# Changing a nanobody against a Leptospira nucleotidyl transferase domain

How can one binder satisfy a surface that mixes greasy side chains, exposed backbone and charges of both signs? That is the problem posed by this site on a Leptospira polymerase nucleotidyl transferase domain-containing protein. All structures and outcomes here are computed, not measured.

Target sequence: MEKIDRFIEKVNDLASSSQVIEGVAVAGSFISKELDEYSDIDFVIVLKDGILYERKEMVDFARNFGPLLSAFTGEHVGERRLLICLYENPFLHVDFKFIQLSELKDRIENPIFIYKNNKRISAILESTKSQWPNPDFQWIEDRFWVWVHYAGTKLGRGEYFETIDFLSFIRNTVLGPFLHLKYKSLPRGVRKLEFIIDPSDLEKLKSTIPNYDFRSIKDSILNSVKLYQELRLALYSSEIKNLSEAENYSLDYLNNIVK

Starting nanobody: EVQLVESGGGQVETGGSLRLSCQASGSVSRIAAMAWFRQRPGKEREFVATILLATGVTTYGSSVKGRFTISRDNAKSTVYLQMNSLKPEDTAVYYCYAQTLISESWGQGTQVTVSS

Predicted starting complex, target first:
């Protein structure tokens, strides 16, 4: 923690002397009870409207805080103004997301400011709400049965790595977020489900993890479907249109797949 | 909802010390950070210090760094601002501030006056 304190102090010092930085905030594990010894630091750097950092400016900013082992922008996750850094001393993973002041309204969680030039930031935070991307129930129902059919085809062809990877996709995109919603927590994929959900639901989720063999993978797909059906019953309103024919055909298809 | 009540303001001579307290009530378990801001006569409200309640991490404004210390007592839902080596330019109304993941809360302020 002492090395993290010193790093944050450096960021604060640079920001408070800057003519273009309106605020510095932290997000992720620093703003909740989720902080532990494995945590990285997620910064939000709020720039004046009209100021845009490109890759060079982002890297120049990051160099002020210590020697970089690696730094790259987040295009692979759709975030061109995210700089992902690995520092040598201290050995730390640090993310810097650069936003303009007006963009603060569009946030998935409230950042916790450690420095702000307080004119407009508070007004924006008070007049808008953060919104974590909730699962779109109809979007998922529309696609889920095609996904089951896809998993069945890969299993039938003996493409076990593809099927195992696909089960991970289902856990992260559907089962995890739905379990979070059932337990009234933010639908952050599978993050921290072990500490949130009841043992019975945890065992159901664990049953979706296969061994590398045909039978275990087929059972894991079936268990994933069963858990989806339970969660759908608990979470979906009557406005969600179930695709019962697609469901029946896809389950029949999956059940009839043999080695 | 979070309510904040400041105390400890008053008058002190240049070079002196004061300790401000801010007690939070209401939805205190939701507070992620507490801070102090101040408003000097004729100036806009400015940042003084922040403490993250989960980690104890602190940050300071450049004009008070080295002279002021923010601290916390989570059991009492209270933060403190120890102000040392006070200068006339530290004369201000000091405001307690709290952040949750969805809201901000401000205290009513406490006057600090530093006389020459």
């Amino acid at each position: 923690m002492e090395k993290i304190d010193r790093f944050i102090e450096k960021v604060n010092d640079l920001a408070s002397s800057s003519q273009v930085i309106e605020g510095v905030a932290v997000a992720g594990s620093f703003i909740s009870k989720e902080l532990d010894e494995y945590s990285d630091i997620d910064f939000v750097i709020v720039l004046k409207d009209g100021i845009l950092y490109e890759r060079k400016e982002m890297v120049d900013f990051a160099r002020n805080f210590g020697p970089l082992l690696s730094a790259f922008t987040g295009e692979h996750v759709g975030e061109r103004r995210l700089l992902i850094c690995l520092y040598e001393n201290p050995f730390l993973h640090v993310d810097f997301k650069f936003i303009q002041l007006s963009e603060l309204k569009d946030r998935i969680e409230n950042p916790i400011f450690i420095y702000k030039n307080n004119k407009r930031i508070s007004a924006i935070l008070e007049s808008t709400k953060s919104q974590w991307p909730n699962p779109d129930f109809q979007w998922i129902e529309d696609r889920f049965w095609v996904w089951v059919h896809y998993a069945g085809t890969k299993l039938g062809r003996g493409e076990y790595f593809e099927t195992i990877d696909f089960l991970s996709f289902i856990r992260n995109t559907v089962l995890g977020p739905f379990l979070h919603l059932k337990y009234k927590s933010l639908p952050r994929g599978v993050r921290k489900l072990e500490f949130i959900i009841d043992p019975s639901d945890l065992e159901k989720l664990k049953s979706t993890i296969p061994n590398y063999d045909f039978r275990s993978i087929k059972d894991s797909i079936l268990n994933s479907v069963k858990l989806y059906q339970e969660l759908r019953l608990a979470l979906y309103s009557s406005e969600i249109k179930n695709l019962s024919e697609a469901e029946n055909y896809s389950l029949d298809y999956l059940n009839n797949i043999v080695k | 909802e979070v309510q904040l009540v400041e105390s400890g303001g008053g008058q002190v001579e240049t070079g002196g010390s004061l300790r401000l307290s801010c007690q939070a009530s209401g939805s205190v378990s939701r507070i992620a950070a507490m801070a102090w801001f101040r408003q000097r006569p004729g100036k806009e409200r400015e940042f003084v210090a922040t403490i993250l309640l989960a980690t104890g991490v602190t940050t300071y404004g450049s004009s008070v760094k080295g002279r002021f210390t923010i601290s916390r007592d989570n059991a009492k839902s209270t933060v403190y601002l120890q102000m040392n080596s006070l200068k006339p330019e530290d004369t201000a109304v000091y405001y307690c501030y709290a952040q949750t993941l969805i809201s901000e809360s401000w205290g009513q302020g406490t006057q600090v006056t530093v006389s020459s």

Numbering is sequential along each chain, rather than by an antibody scheme. Every change is in the binder, and each variant is compared with the reference, the best design so far.

## T59->N

What's the binding verdict on T59->N? Unfavorable: much weaker predicted binding.

In CDR2, the binder's T59 packs against the target's N12 and I114 and hydrogen-bonds to the I114 backbone. With asparagine, no reliable pose emerges. Its amide can form hydrogen bonds, but probably lacks the geometry of threonine's hydroxyl and methyl.

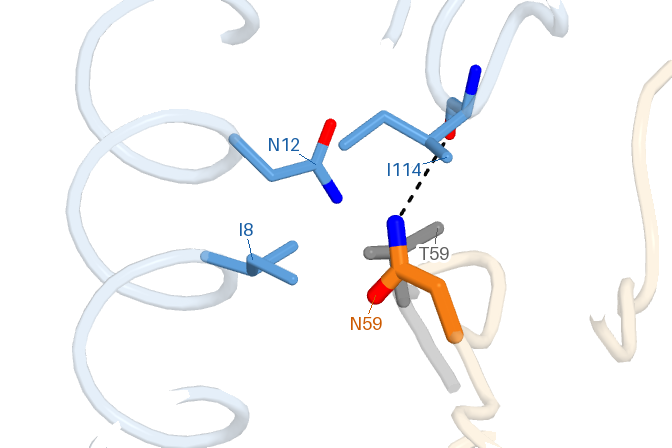
T59->N near the target's I8, N12 and I114, with the old side chain gray, the new one orange and target residues blue. Dashes in these pictures mark polar contacts in a single prediction; the text goes by what most predictions agree on, which may be fewer bonds.

## T59->Y

Is T59->Y neutral for binding? No, it is predicted to be highly detrimental.

The variant cannot be placed with confidence. Tyrosine keeps a hydroxyl but holds it beyond a large ring, likely too far out to recreate the bond to the target's I114 backbone.

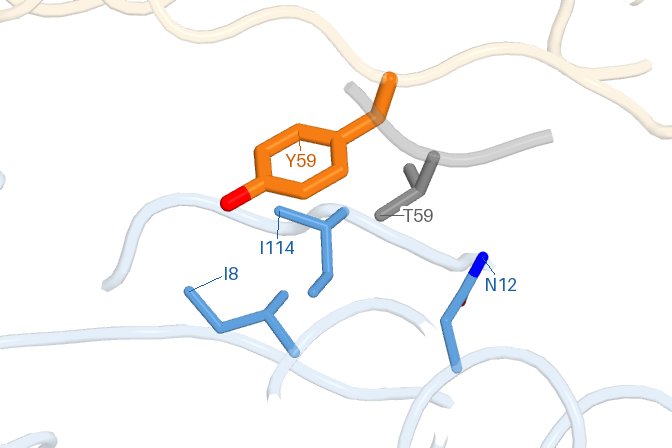
T59->Y beside the target's I8, N12 and I114.

## I102->L

Does I102->L enhance binding? No, it sharply reduces modelled binding.

The binder's I102, in CDR3, only grazes the target's N110, yet its isomer leucine leaves the pose uncertain. The contacts don't explain so large a loss.

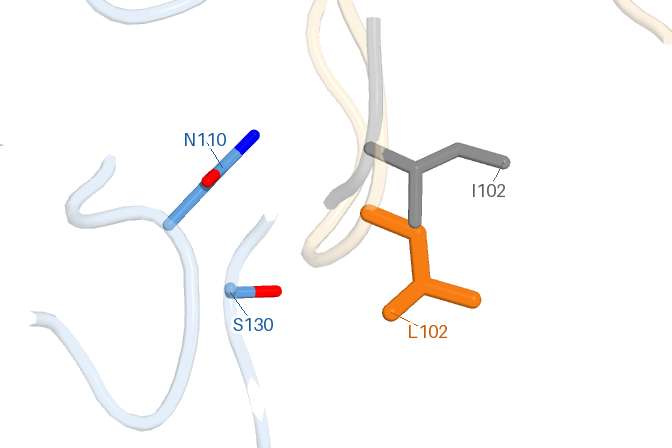
I102->L with the target's N110 and S130.

## T59->D

Is the T59->D variant predicted to bind more strongly? No, it appears to bind far more weakly.

No dependable pose is found. Aspartate would put a charge against the target's hydrophobic I114 and cannot normally donate a hydrogen bond, so it plausibly suits neither of threonine's roles.

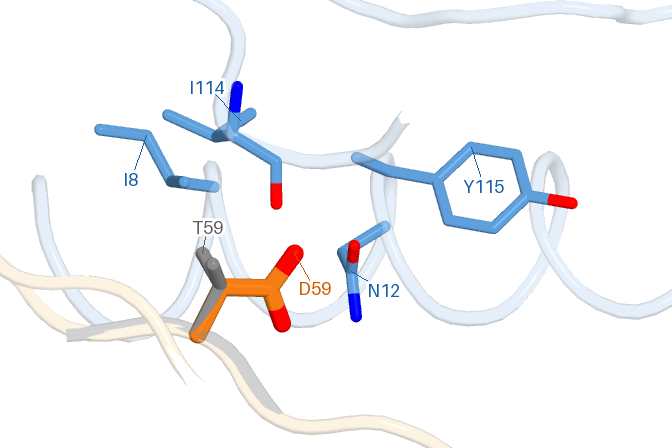
T59->D laid onto the earlier design's pose, near the target's I8, N12, I114 and Y115.

## L101->T

How does L101->T fare? Very favorably: much stronger predicted binding.

In CDR3, L101 packs against the target's I31 and uses its backbone to hydrogen-bond with N110. Threonine packs against E109 instead, with a backbone-to-backbone bond to N110. A more polar side chain may suit this polar target loop better than leucine does. This variant becomes the reference.

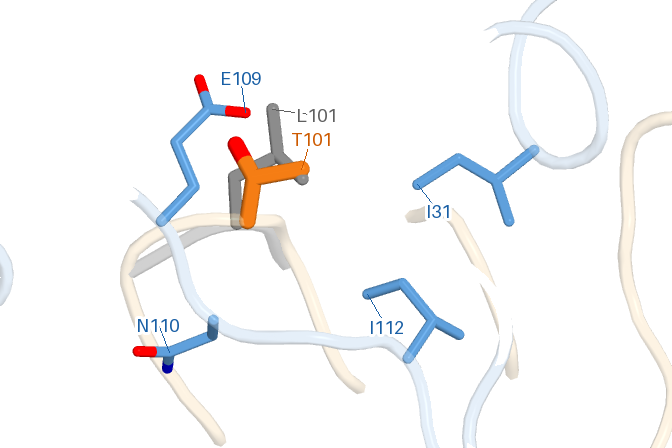
L101->T among the target's I31, E109, N110 and I112.

## A54->L

Is A54->L a neutral change? No, it is computed to be very harmful.

The binder's A54, in CDR2, lightly brushes the target's I31 and S32. Leucine yields no trustworthy pose, perhaps because a light contact does not guarantee room for a larger side chain.

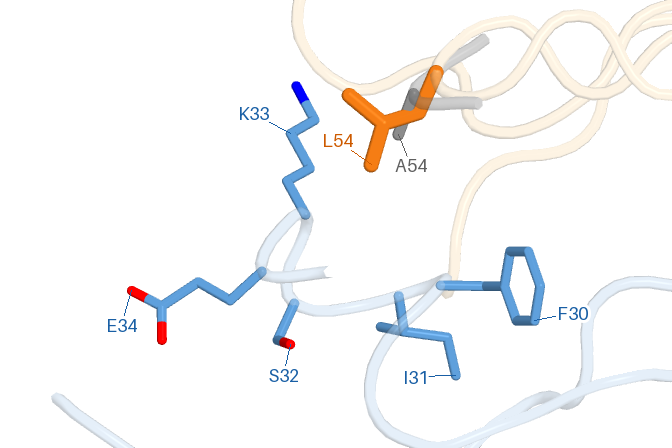
A54->L beside target residues F30 through E34.

## T101->S + E104->D

Does T101->S + E104->D improve binding? No, predicted binding falls steeply.

T101 rests on the target's E109. E104, also in CDR3, forms a salt bridge with the target's K116, hydrogen-bonds to S122 and packs against S122 and L125, though it lies near the like-charged E126. Each change removes a carbon, and the pose becomes doubtful. Lost packing or shorter reach could be responsible, but the pair cannot be separated.

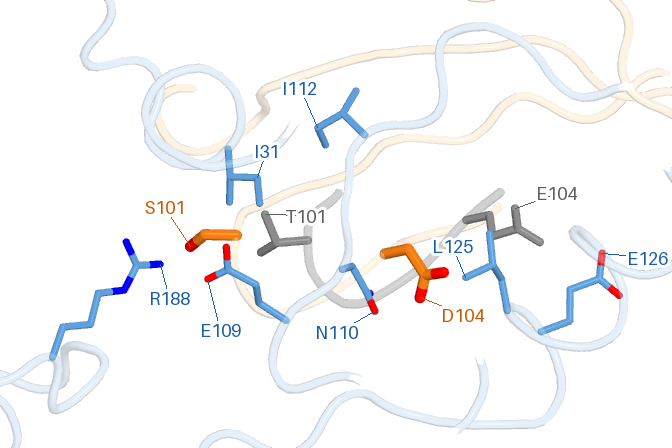
T101->S + E104->D, with target residues including E109, N110, L125 and E126.

## A54->G + T101->H

Is A54->G + T101->H expected to bind more strongly? Yes, it appears to.

Histidine keeps the packing on the target's E109 and the backbone bond with N110, and also reaches I112. Glycine skims I31 and E34, where alanine skimmed I31 and S32. Elsewhere, the binder's F37 and W106 gain packing on the target's N118, while its Y97 trades a hydrogen bond to K116 for packing.

A polar ring plausibly suits a spot between acidic and hydrophobic neighbors, but neither change can take sole credit. Both are carried into the new reference.

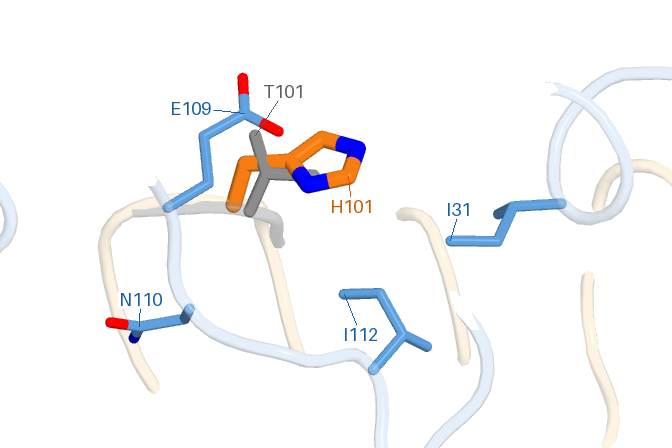
T101->H with the target's I31, E109, N110 and I112.

## T55->V

What's the verdict on T55->V? Unfavorable: far weaker computed binding.

In CDR2, T55 makes only glancing contact with the target's F30, I31 and K33. Valine, with a methyl in place of the hydroxyl, packs against L35. However, the binder's L52, F37 and Y97 lose their packing on V26, N118 and K116 respectively, although Y97 regains its hydrogen bond. The local gain may come at the price of shifting the wider interface.

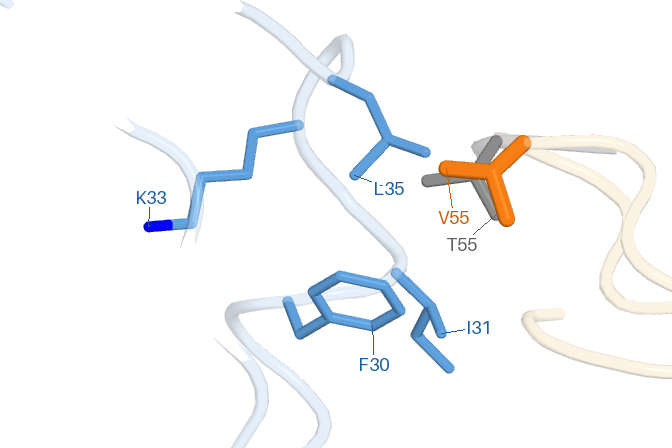
T55->V near the target's F30, I31, K33 and L35.

## Q99->Y + T100->H

Is Q99->Y + T100->H neutral? No, it is strongly detrimental in the prediction.

In CDR3, Q99 packs against the target's I112 and F113 and hydrogen-bonds to the F113 backbone, while T100 just brushes N110 and I112. With both rings introduced, no convincing pose remains. Crowding or loss of the glutamine's bond could explain this, and either change may be at fault.

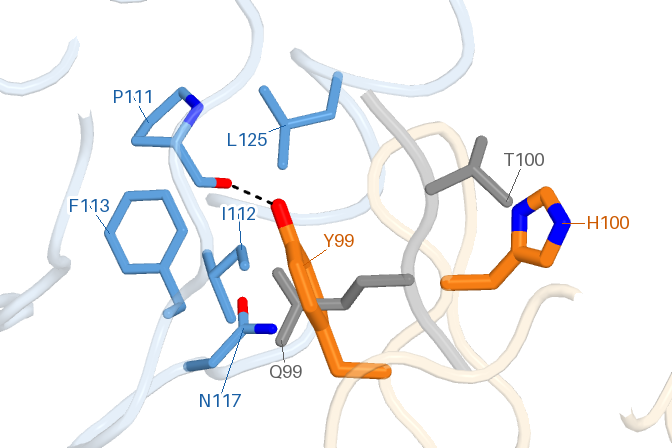
Q99->Y + T100->H, with target residues including P111, I112 and F113.

## T59->F

Does T59->F enhance binding? No, it greatly reduces expected binding.

The variant has no reliable placement. Phenylalanine adds bulk by the target's N12 and I114 and has no group to bond with the backbone there. As with tyrosine, a ring seems a poor substitute for threonine.

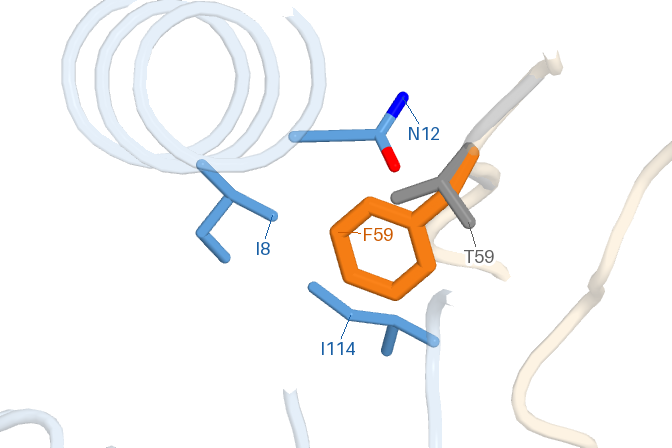
T59->F laid onto the earlier design's pose, beside the target's I8, N12 and I114.

## T50->N + T59->V

Is T50->N + T59->V predicted to bind more strongly? No, it appears much weaker.

Both CDR2 threonines pack against the target's I114, and replacing them leaves the pose unresolved. Valine preserves T59's shape without its hydroxyl, so the result fits a need for that group. It does not establish one, since asparagine also makes position 50 more polar.

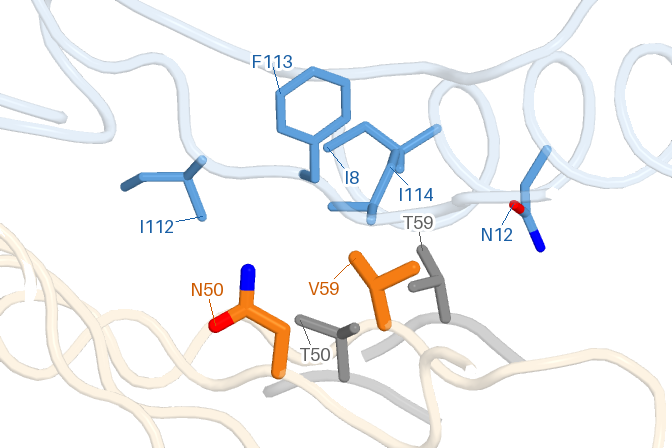
T50->N + T59->V near the target's I8, N12, I112, F113 and I114.

## V57->I + I102->R

What does V57->I + I102->R do for binding? It makes no real predicted difference.

In CDR2, V57 packs against the target's I8, and isoleucine extends that contact to F30 and L35. Arginine at 102 stays peripheral, grazing W132 as well as the N110 and S130 that I102 touched. The extra packing brings no net gain, though the two changes might offset each other. The reference stays.

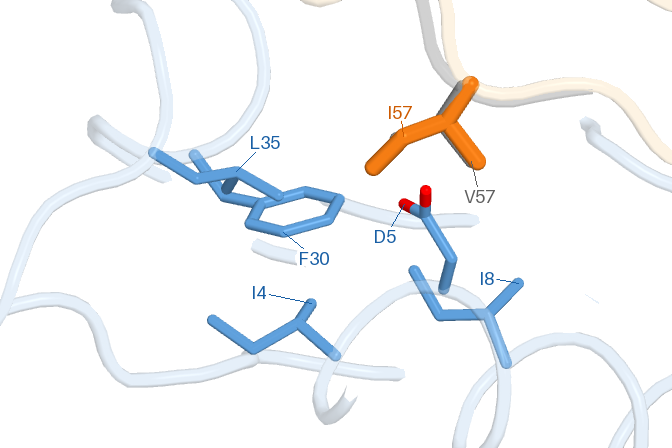
V57->I among the target's I4, D5, I8, F30 and L35.

## Y97->F + H101->E

Is Y97->F + H101->E neutral for binding? No, the modelled effect is severely detrimental.

In CDR3, Y97 packs against the target's K116, while H101 contacts E109, N110 and I112. The variant lacks a credible pose. Glutamate may be repelled by E109, but the simultaneous loss of the tyrosine hydroxyl leaves the cause open.

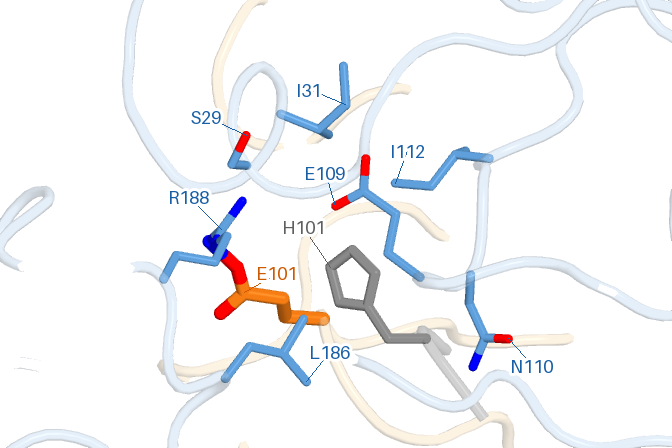
H101->E, with target residues including E109, N110, I112 and R188.

## A32->G + I102->E

Does A32->G + I102->E strengthen binding? No, it is predicted to weaken it greatly.

The binder's A32, in CDR1, packs against the target's I112, whereas I102 merely skims N110 and S130. The variant's pose is uncertain. Glycine removes a packing methyl and may loosen the loop, while glutamate adds a charge; their effects are not isolated.

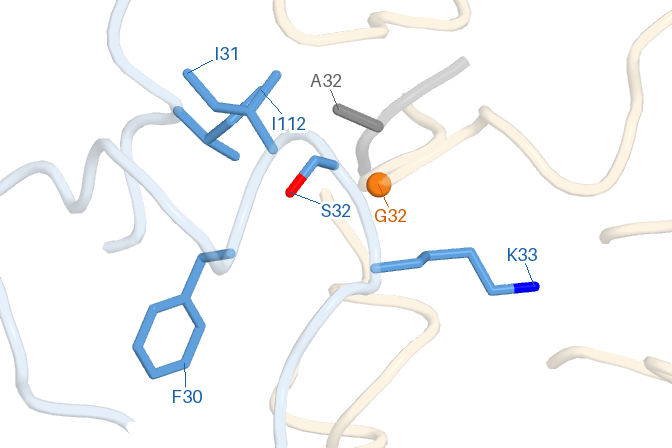
A32->G beside the target's F30, I31, S32, K33 and I112.

## The best design and what the target wants

Which design comes out on top? The one carrying A54->G + L101->H relative to the start, with a confidently modelled interface and far stronger predicted binding.

Final sequence: EVQLVESGGGQVETGGSLRLSCQASGSVSRIAAMAWFRQRPGKEREFVATILLGTGVTTYGSSVKGRFTISRDNAKSTVYLQMNSLKPEDTAVYYCYAQTHISESWGQGTQVTVSS

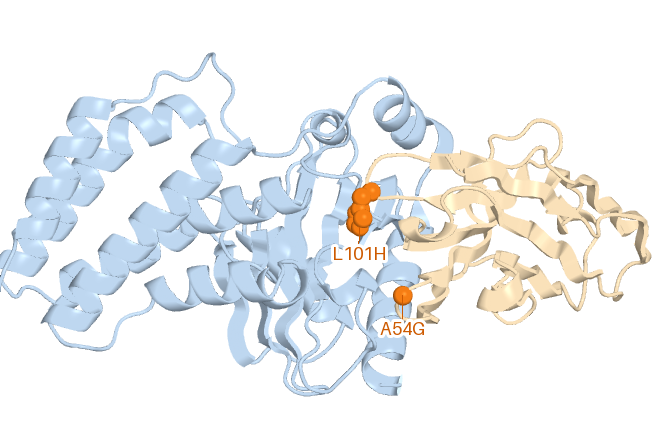
The final complex, with the target pale blue, the binder pale orange and side chains differing from the start as orange spheres.

What do the predictions favor? The interface centers on the target's strand from I112 to K116. The binder's A32, F47, T50 and L52 supply nonpolar packing, while T59 and Q99 hydrogen-bond to the strand's backbone. Threonine is preferred at 59 over every alternative tried. At 101, the predictions favor threonine or, together with G54, histidine, both polar and able to pack against the target's E109.

Around this center, the binder's E44, K65 and E104 form salt bridges with the target's K119, E9 and D13, and K116, respectively. The aromatic F37, Y97 and W106 cover the target's K116 and N118. Most of these supporting positions are never varied, and none alone.

The predictions favor keeping 54 small and threonine at 55. They argue against leucine at 102 and, less certainly because the changes come in pairs, against acid at 101, rings at 99 and 100, a shorter side chain at 104, or glycine at 32.